Target, bacterial 6-carboxy-5,6,7,8-tetrahydropterin synthase: MFRLSINDHIMIAHSLPDPFFGPAQHMHGATLAVEAHFETAELDSHGVVLDIGRAGEILSAALDPLRYANLDEHPDFAGKISTTEVIAAHIGSRLRAALADRPDISIAVTLDENPNARVTYTVPPAPTLHPADPGPRQV

Starting design, a 73-residue minibinder: GLKLNVRMRKKEFELIIPFIKKLLKYSEYARKLQDEVVEAIEKGKKLGVDEIEIEVEEDEETGFATLKVTYEN

Predicted starting complex, target first:
């Protein structure tokens, strides 16, 4: 397996409104370190997993709606508790959609609010295209 | 209490100010730090630093909010 990893970061604010989370129930802001992983068993005709410039652009585009956002007010998190896991899954789904042309690439997203703990979300495989349908179908 | 811990790189210094100001309004104690946070970012710009880390933490028992600023080159 070959892995390409791209790093970025976002600054967000949120609250986790459940007694389970103790002090994190209150509004707080933080920088989240983001690492996207792109993996394939085989390299392409240029000998790479994915063009690094494209990978960086895809990650930045997936993160842009979250930059400087209060997730308590963000429509994509409505009705959810925006835990690190939920945020990682949100980013991962955007990366999967942006690479719909490359279902062979496996995707994972790692988020880190502090150096002592990281959350990784392994994105489910892309849906299989039906041969009689020119476009992908959502399942 | 309100807790804020953000790191910003040079190209983000201007973009983050409205965001931090909005967050500081969630606390009557931290709100008083708005001018100090802006001044810390402007100081970092004048010094030409590569990164600024801002930490704000309030202590509701004492009635204070504290600001810690770290500059990195």
């Amino acid at each position: 397996m070959f892995r390409l990893s791209i790093n970025d970061h976002i600054m967000i604010a949120h609250s986790l409104p459940d007694p389970f989370f103790g002090p994190a129930q209150h509004m707080h802001g933080a920088t989240l370190a983001v690492e996207a992983h792109f993996e394939t068993a085989e390299l392409d005709s240029h000998g790479v997993v994915l063009d690094i410039g494209r990978a960086g652009e895809i990650l930045s585009a997936a993160l842009d709606p979250l930059r400087y956002a209060n997730l308590d007010e963000h429509p994509d998190f409505a009705g959810k508790i925006s835990t690190t896991e939920v945020i990682a899954a949100h980013i991962g789904s955007r990366l999967r959609a942006a690479l719909a042309d490359r279902p062979d690439i496996s995707i994972a997203v790692t988020l880190d609010e502090n150096p002592n703990a990281r959350v990784t979300y392994t994105v489910p495989p892309a849906p299989t295209l039906h041969p009689a349908d020119p476009g992908p179908r959502q399942v | 209490g309100l807790k804020l811990n953000v790191r910003m790189r040079k190209k983000e210094f201007e973009l983050i100010i409205p965001f931090i100001k909005k967050l500081l309004k969630y606390s009557e104690y931290a709100r008083k730090l708005q001018d100090e946070v802006v001044e810390a970012i402007e100081k970092g710009k004048k010094l030409g630093v590569d990164e600024i880390e801002i930490e704000v933490e309030e202590d509701e028992e004492t009635g204070f909010a504290t600001l810690k600023v770290t500059y990195e080159n």

The site comprises two target strands, one bearing H9 and M11 to A13 and the other H28 to T31, together with loop residues H26, M27 and Y68 to N70 and the helical residue E73. The binder's first strand pairs with the backbone of target G29 and T31, while its first helix lies across target M11, A13, M27 and Y68. All structures and effects on binding described here are computed, not measured. Each trial mutates the running best, initially the starting design, and is compared with it.

In trial 1, K22L with L23H underperforms by a wide margin in silico. In the starting helix, K22 forms a salt bridge with target E73, and L23 rests against target A13 and M27. The variant cannot be placed reliably on the target. Losing the charge pair or making a hydrophobic contact more polar could each be responsible.

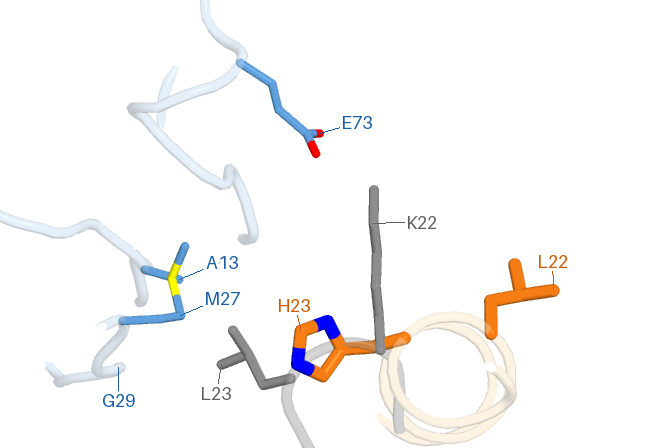
K22L and L23H overlaid on the earlier pose, with old side chains gray, new ones orange and target A13, M27, G29 and E73 blue. Throughout, dashed lines are the polar contacts of just the one model drawn; a bond that most other predictions lack is treated as absent in the text.

Trial 2, K3Y, leaves predicted binding about the same and is not retained. Either residue at this first-strand position hydrogen-bonds to target G29 through the backbone, an interaction that requires no particular side chain.

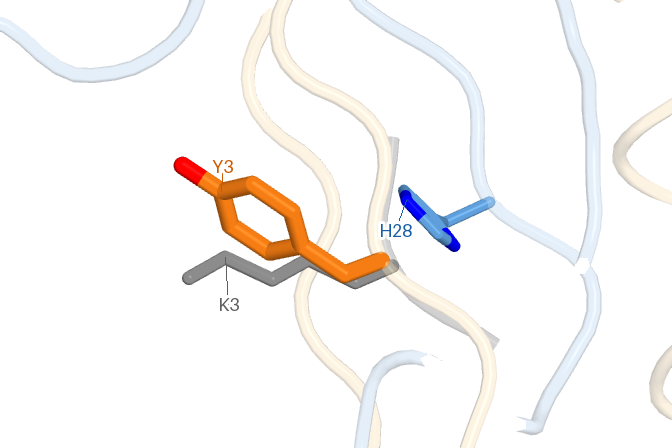
K3Y beside target H28.

With E12Q in trial 3, predicted binding is weaker. Binder E12, in the first helix, hydrogen-bonds to target H9 and lies against both H9 and M11. Glutamine is similar in size but neutral, which suggests that the carboxylate matters, although the variant's placement is too uncertain to show how.

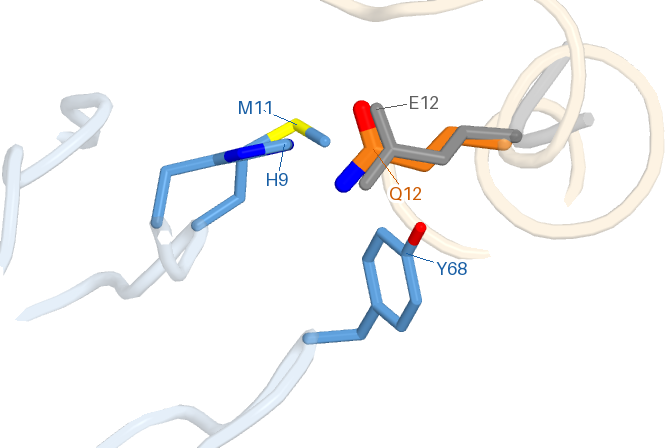
E12Q overlaid on the earlier pose, near target H9, M11 and Y68.

Trial 4 introduces L15Y, which comes out behind in the prediction. The original leucine projects from the first helix onto target Y68. A bulky ring may fit poorly there, but the variant gives no dependable structure against which to check this.

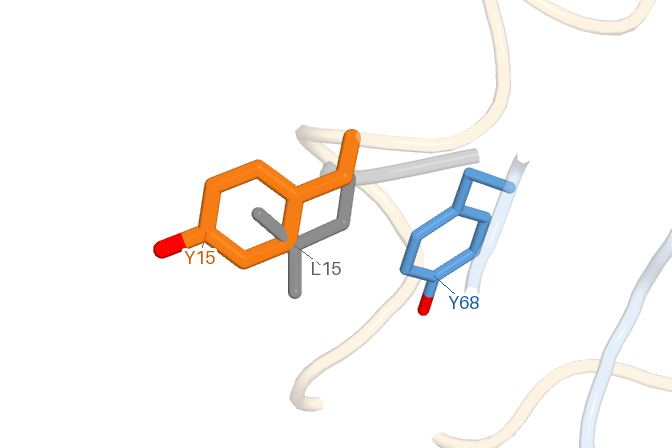
L15Y beside target Y68.

Trial 5 introduces L15E, which comes out far ahead in the prediction. Glutamate preserves the packing against target Y68 and adds a hydrogen bond to it. The gain plausibly reflects a match to both parts of tyrosine, with methylene groups for the ring and a carboxylate for the hydroxyl. This variant becomes the running best.

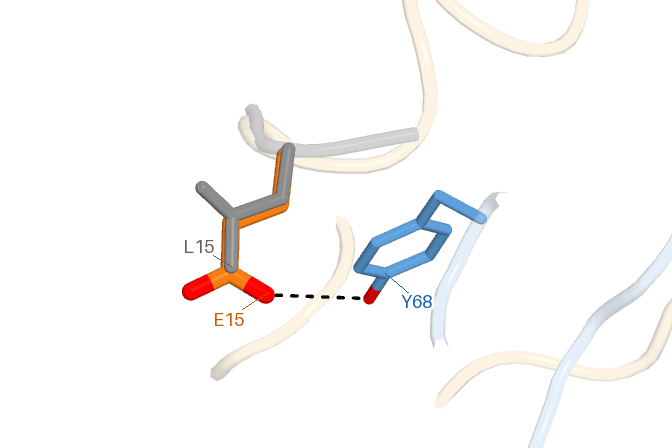
L15E beside target Y68.

In trial 6, E12Q with Y26T is expected to reduce affinity sharply. Binder residue 12 exchanges its contacts with target H9 and M11 for a hydrogen bond to T31. Farther along the helix, Y26 had packed against target M27 and hydrogen-bonded to N70, whereas threonine makes no lasting contact. Backbone bonds from binder K3 to target G29 and from binder N5 to target T31 also disappear. Despite some new packing elsewhere, the binder seems less well seated, and neither mutation can be blamed alone.

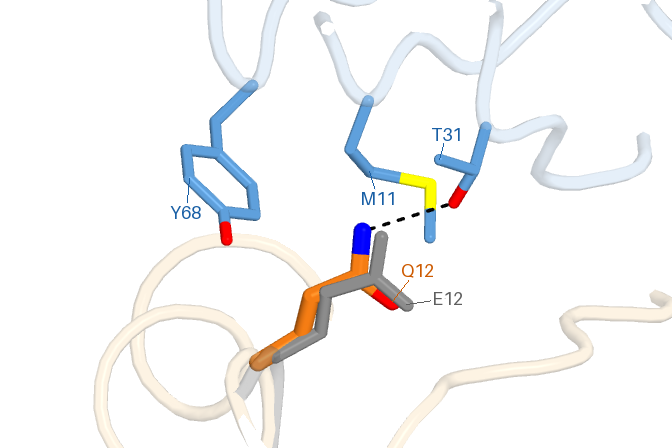
E12Q near target M11, T31 and Y68, with the old binder overlaid on the new pose.

R9L, in trial 7, makes predicted binding much weaker. Both arginine and leucine at this first-strand position lie against target H9, so the contacts do not explain the loss. Arginine's charge or its preference for an exposed site may contribute.

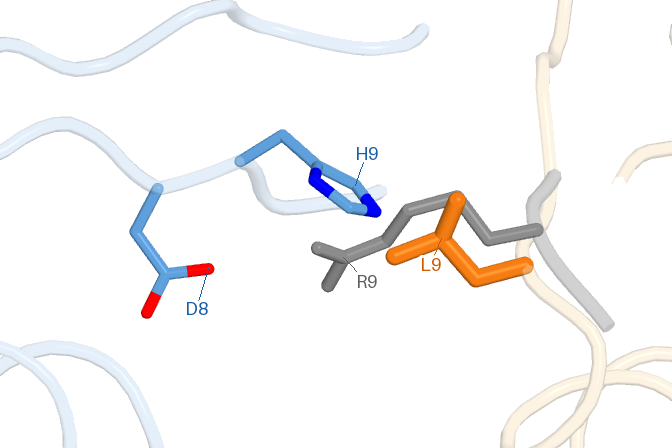
R9L beside target D8 and H9.

Trial 8 combines K3Y with F64T and outperforms the running best in silico. Binder Y3 keeps the backbone bond to target G29, adds another to M27 and leans against H28. Position 64, in the binder's third strand, has no persistent target contact before or after. K3Y alone was neutral before L15E was present, so the benefit could come from either mutation or from their combination. Both are carried forward.

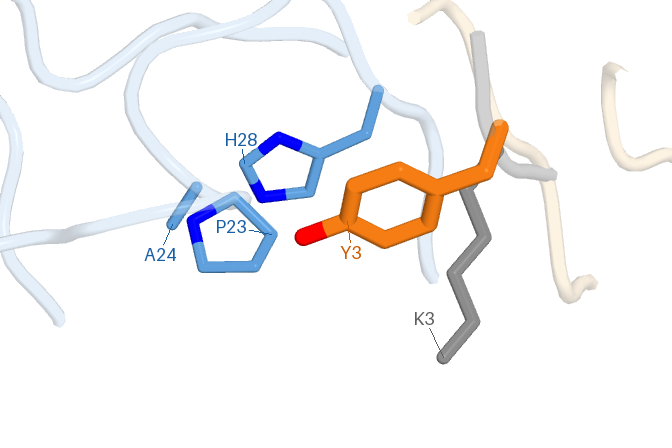
K3Y near target P23, A24 and H28.

In trial 9, V6F is expected to enhance affinity greatly. In the running best, this first-strand valine touches only target A30, whereas phenylalanine reaches M11, G29 and A30. The larger ring probably fills space across the two target strands. Nearby packing adjusts: binder F19 trades target M11 for A69, and binder Y3 and L4 ease away from target H28 and G29, respectively. V6F joins the running best.

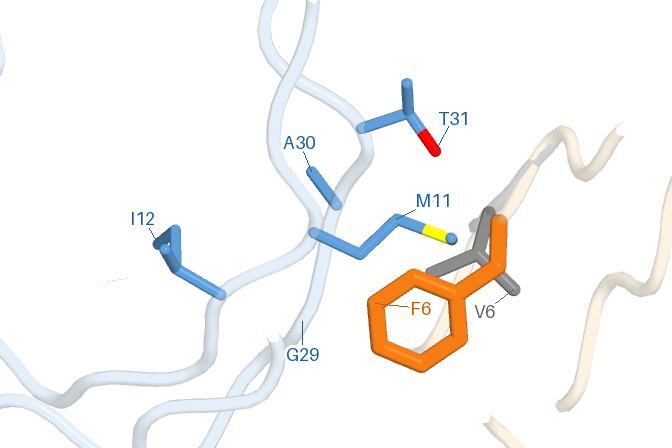
V6F among target M11, I12, G29, A30 and T31.

Trial 10, E15D, comes out about level in the prediction, and glutamate stays. The shorter aspartate still sits against target Y68 but loses the hydrogen bond. That bond is therefore unlikely to explain the whole advantage of L15E, and the negative charge or polarity shared by both acids may matter more.

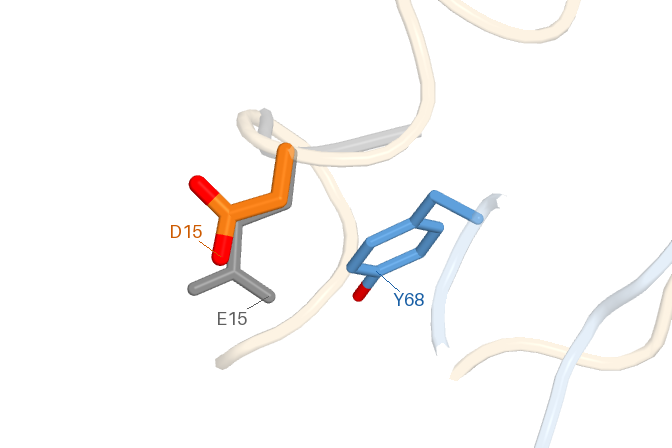
E15D beside target Y68.

Y26K, in trial 11, has little effect on predicted binding and is not adopted. Lysine gives up tyrosine's contacts with target M27 and N70 and forms a salt bridge with target E73, apparently an even exchange.

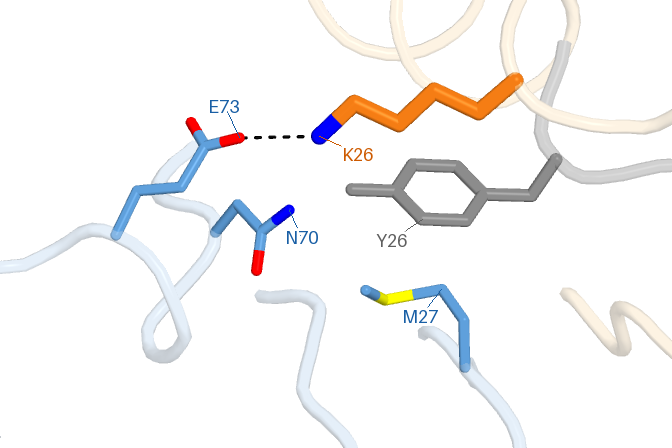
Y26K near target M27, N70 and E73.

In trial 12, Y3F performs much like the running best in silico, and tyrosine remains. The backbone bonds to target M27 and G29 both persist, so the tyrosine hydroxyl appears dispensable.

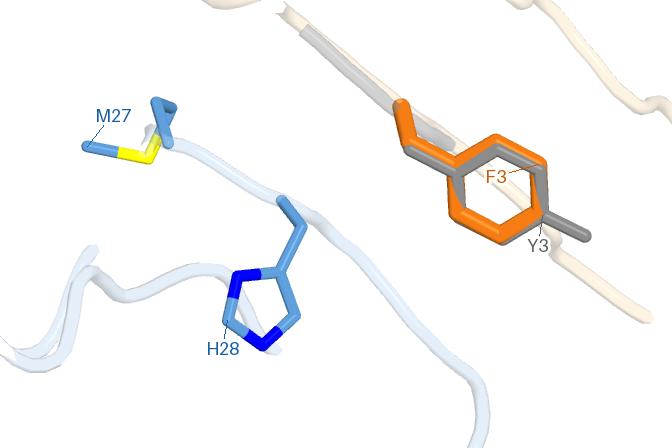
Y3F beside target M27 and H28.

Trial 13 pairs Y3N with Y26Q, and predicted binding is essentially unchanged. Binder N3 maintains both backbone bonds, while Q26 only grazes target N70 and E73. Neither position seems to need an aromatic ring in this background, and neither mutation is kept.

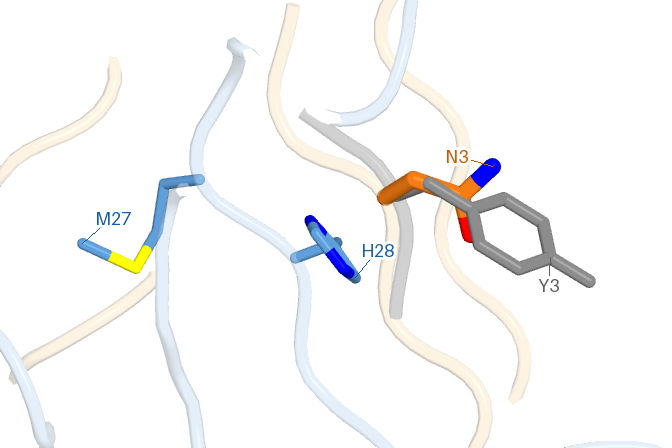
Y3N beside target M27 and H28.

Y26G, in trial 14, underperforms in silico. The contacts with target M27 and N70 vanish, as does the backbone bond between binder Y3 and target M27. Because glutamine was tolerated with very little contact, the cost may lie in glycine's flexibility, which could loosen the helix and disturb the neighboring strand.

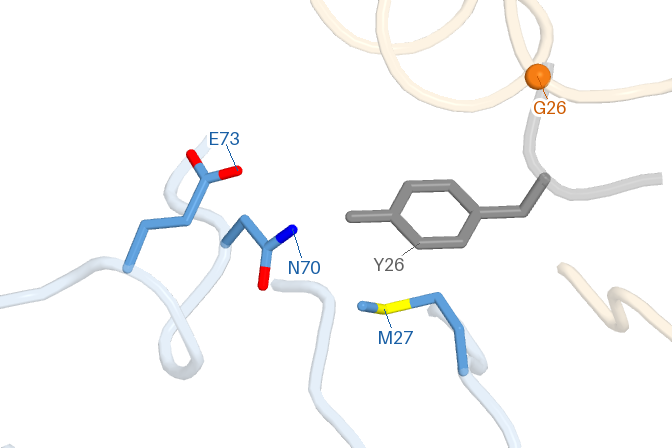
Y26G near target M27, N70 and E73.

In trial 15, L4H with R7L comes out far behind in the prediction. Both lie in the first strand. Binder L4 only brushes target H28 and G29, whereas histidine presses against H28 and hydrogen-bonds to the G29 backbone. Binder L7 keeps arginine's backbone bond to target T31 and adds packing there. However, binder L2 moves from target M27 to H26 and H28, and binder Y3 loses both backbone bonds. The disrupted strand pairing probably outweighs the added contacts.

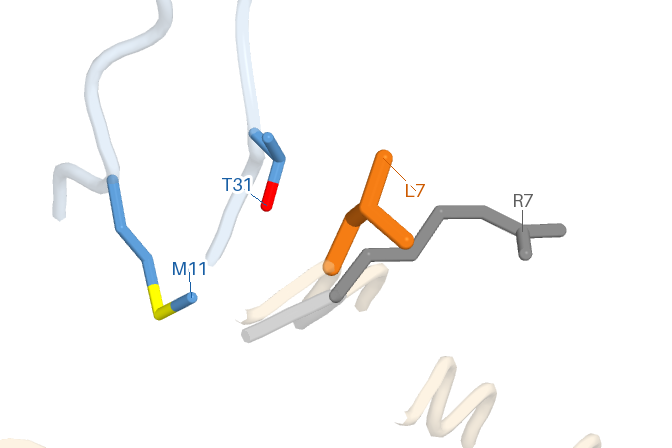
R7L near target M11 and T31.

Trial 16, Y3L with N5Q, is expected to leave affinity about the same and is not carried forward. Binder L3 keeps the backbone bond to target G29 but not the one to M27, and binder Q5 pairs with target G29 and T31 just as asparagine does. The central pairing thus appears tolerant of side-chain changes at these positions.

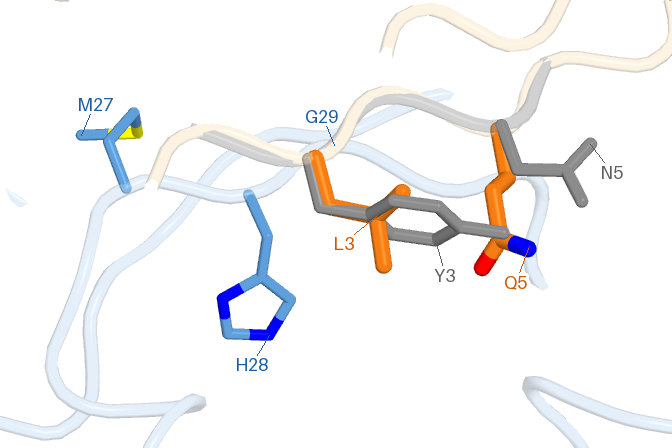
Y3L and N5Q near target M27, H28 and G29.

With Y26L in trial 17, the variant roughly ties the running best in silico and does not replace it. Leucine retains the hydrophobic contact with target M27 without bonding to N70, again suggesting that this hydrogen bond is optional.

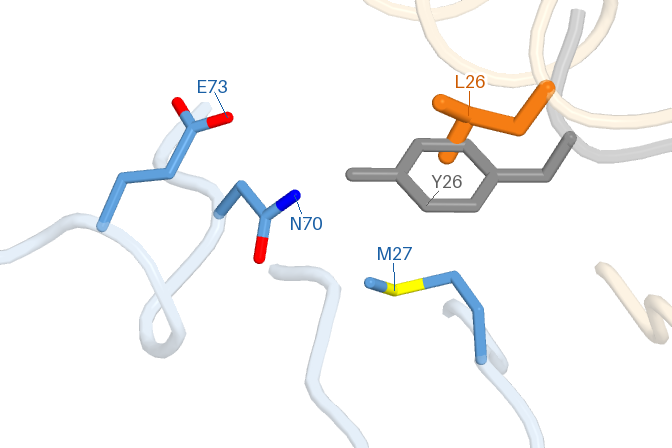
Y26L near target M27, N70 and E73.

Trial 18 combines L4H with R7H, and predicted binding is far weaker. Binder H4 again engages target H28 and G29, and binder H7 adds packing to its backbone bond with target T31. As in trial 15, binder L2 leaves target M27 and binder Y3 loses both backbone bonds. The shared L4H is a reasonable suspect, but both variants also remove R7, so the cause is not isolated.

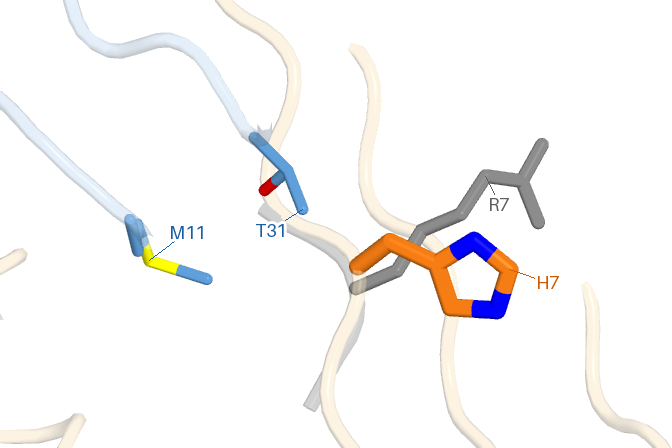
R7H near target M11 and T31.

The overall best is the trial 9 design, which carries K3Y, V6F, L15E and F64T. It far outperforms the starting design in silico, and its interface is predicted with confidence.

Final design: GLYLNFRMRKKEFEEIIPFIKKLLKYSEYARKLQDEVVEAIEKGKKLGVDEIEIEVEEDEETGTATLKVTYEN

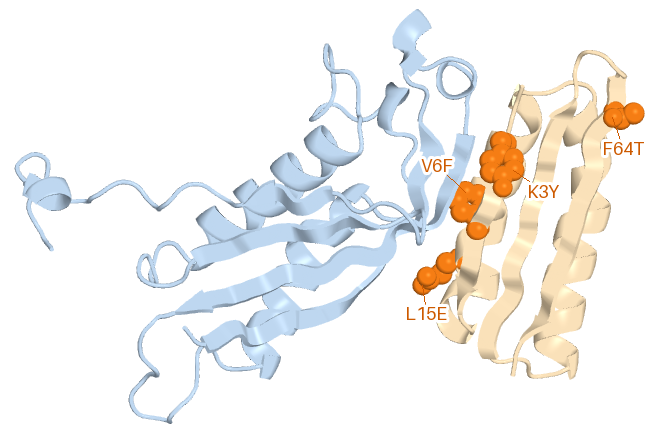
The final complex, with the target pale blue, the binder pale orange and side chains that differ from the start shown as orange spheres.

For this target, the predictions favor a binder whose first strand makes backbone hydrogen bonds to target M27, G29 and T31 through positions 3, 5 and 7, with a helix covering the adjacent surface. The clearest side-chain preferences are a large hydrophobic residue, here phenylalanine, at position 6 against target M11 and A30, and an acidic residue at position 15 beside target Y68. Near target H9, they favor keeping binder R9 and E12. Binder M8, I16, F19 and L23 provide modelled hydrophobic packing across target M11, A13, M27 and Y68, although none is varied alone. Positions 3, 5 and 26 allow more freedom.

The predictions disfavor leucine at position 9, glutamine at 12, tyrosine at 15 and glycine at 26. They also argue against K22L with L23H, E12Q with Y26T, and L4H with either replacement of R7. Extra contacts are not expected to help when they come at the expense of the backbone pairing.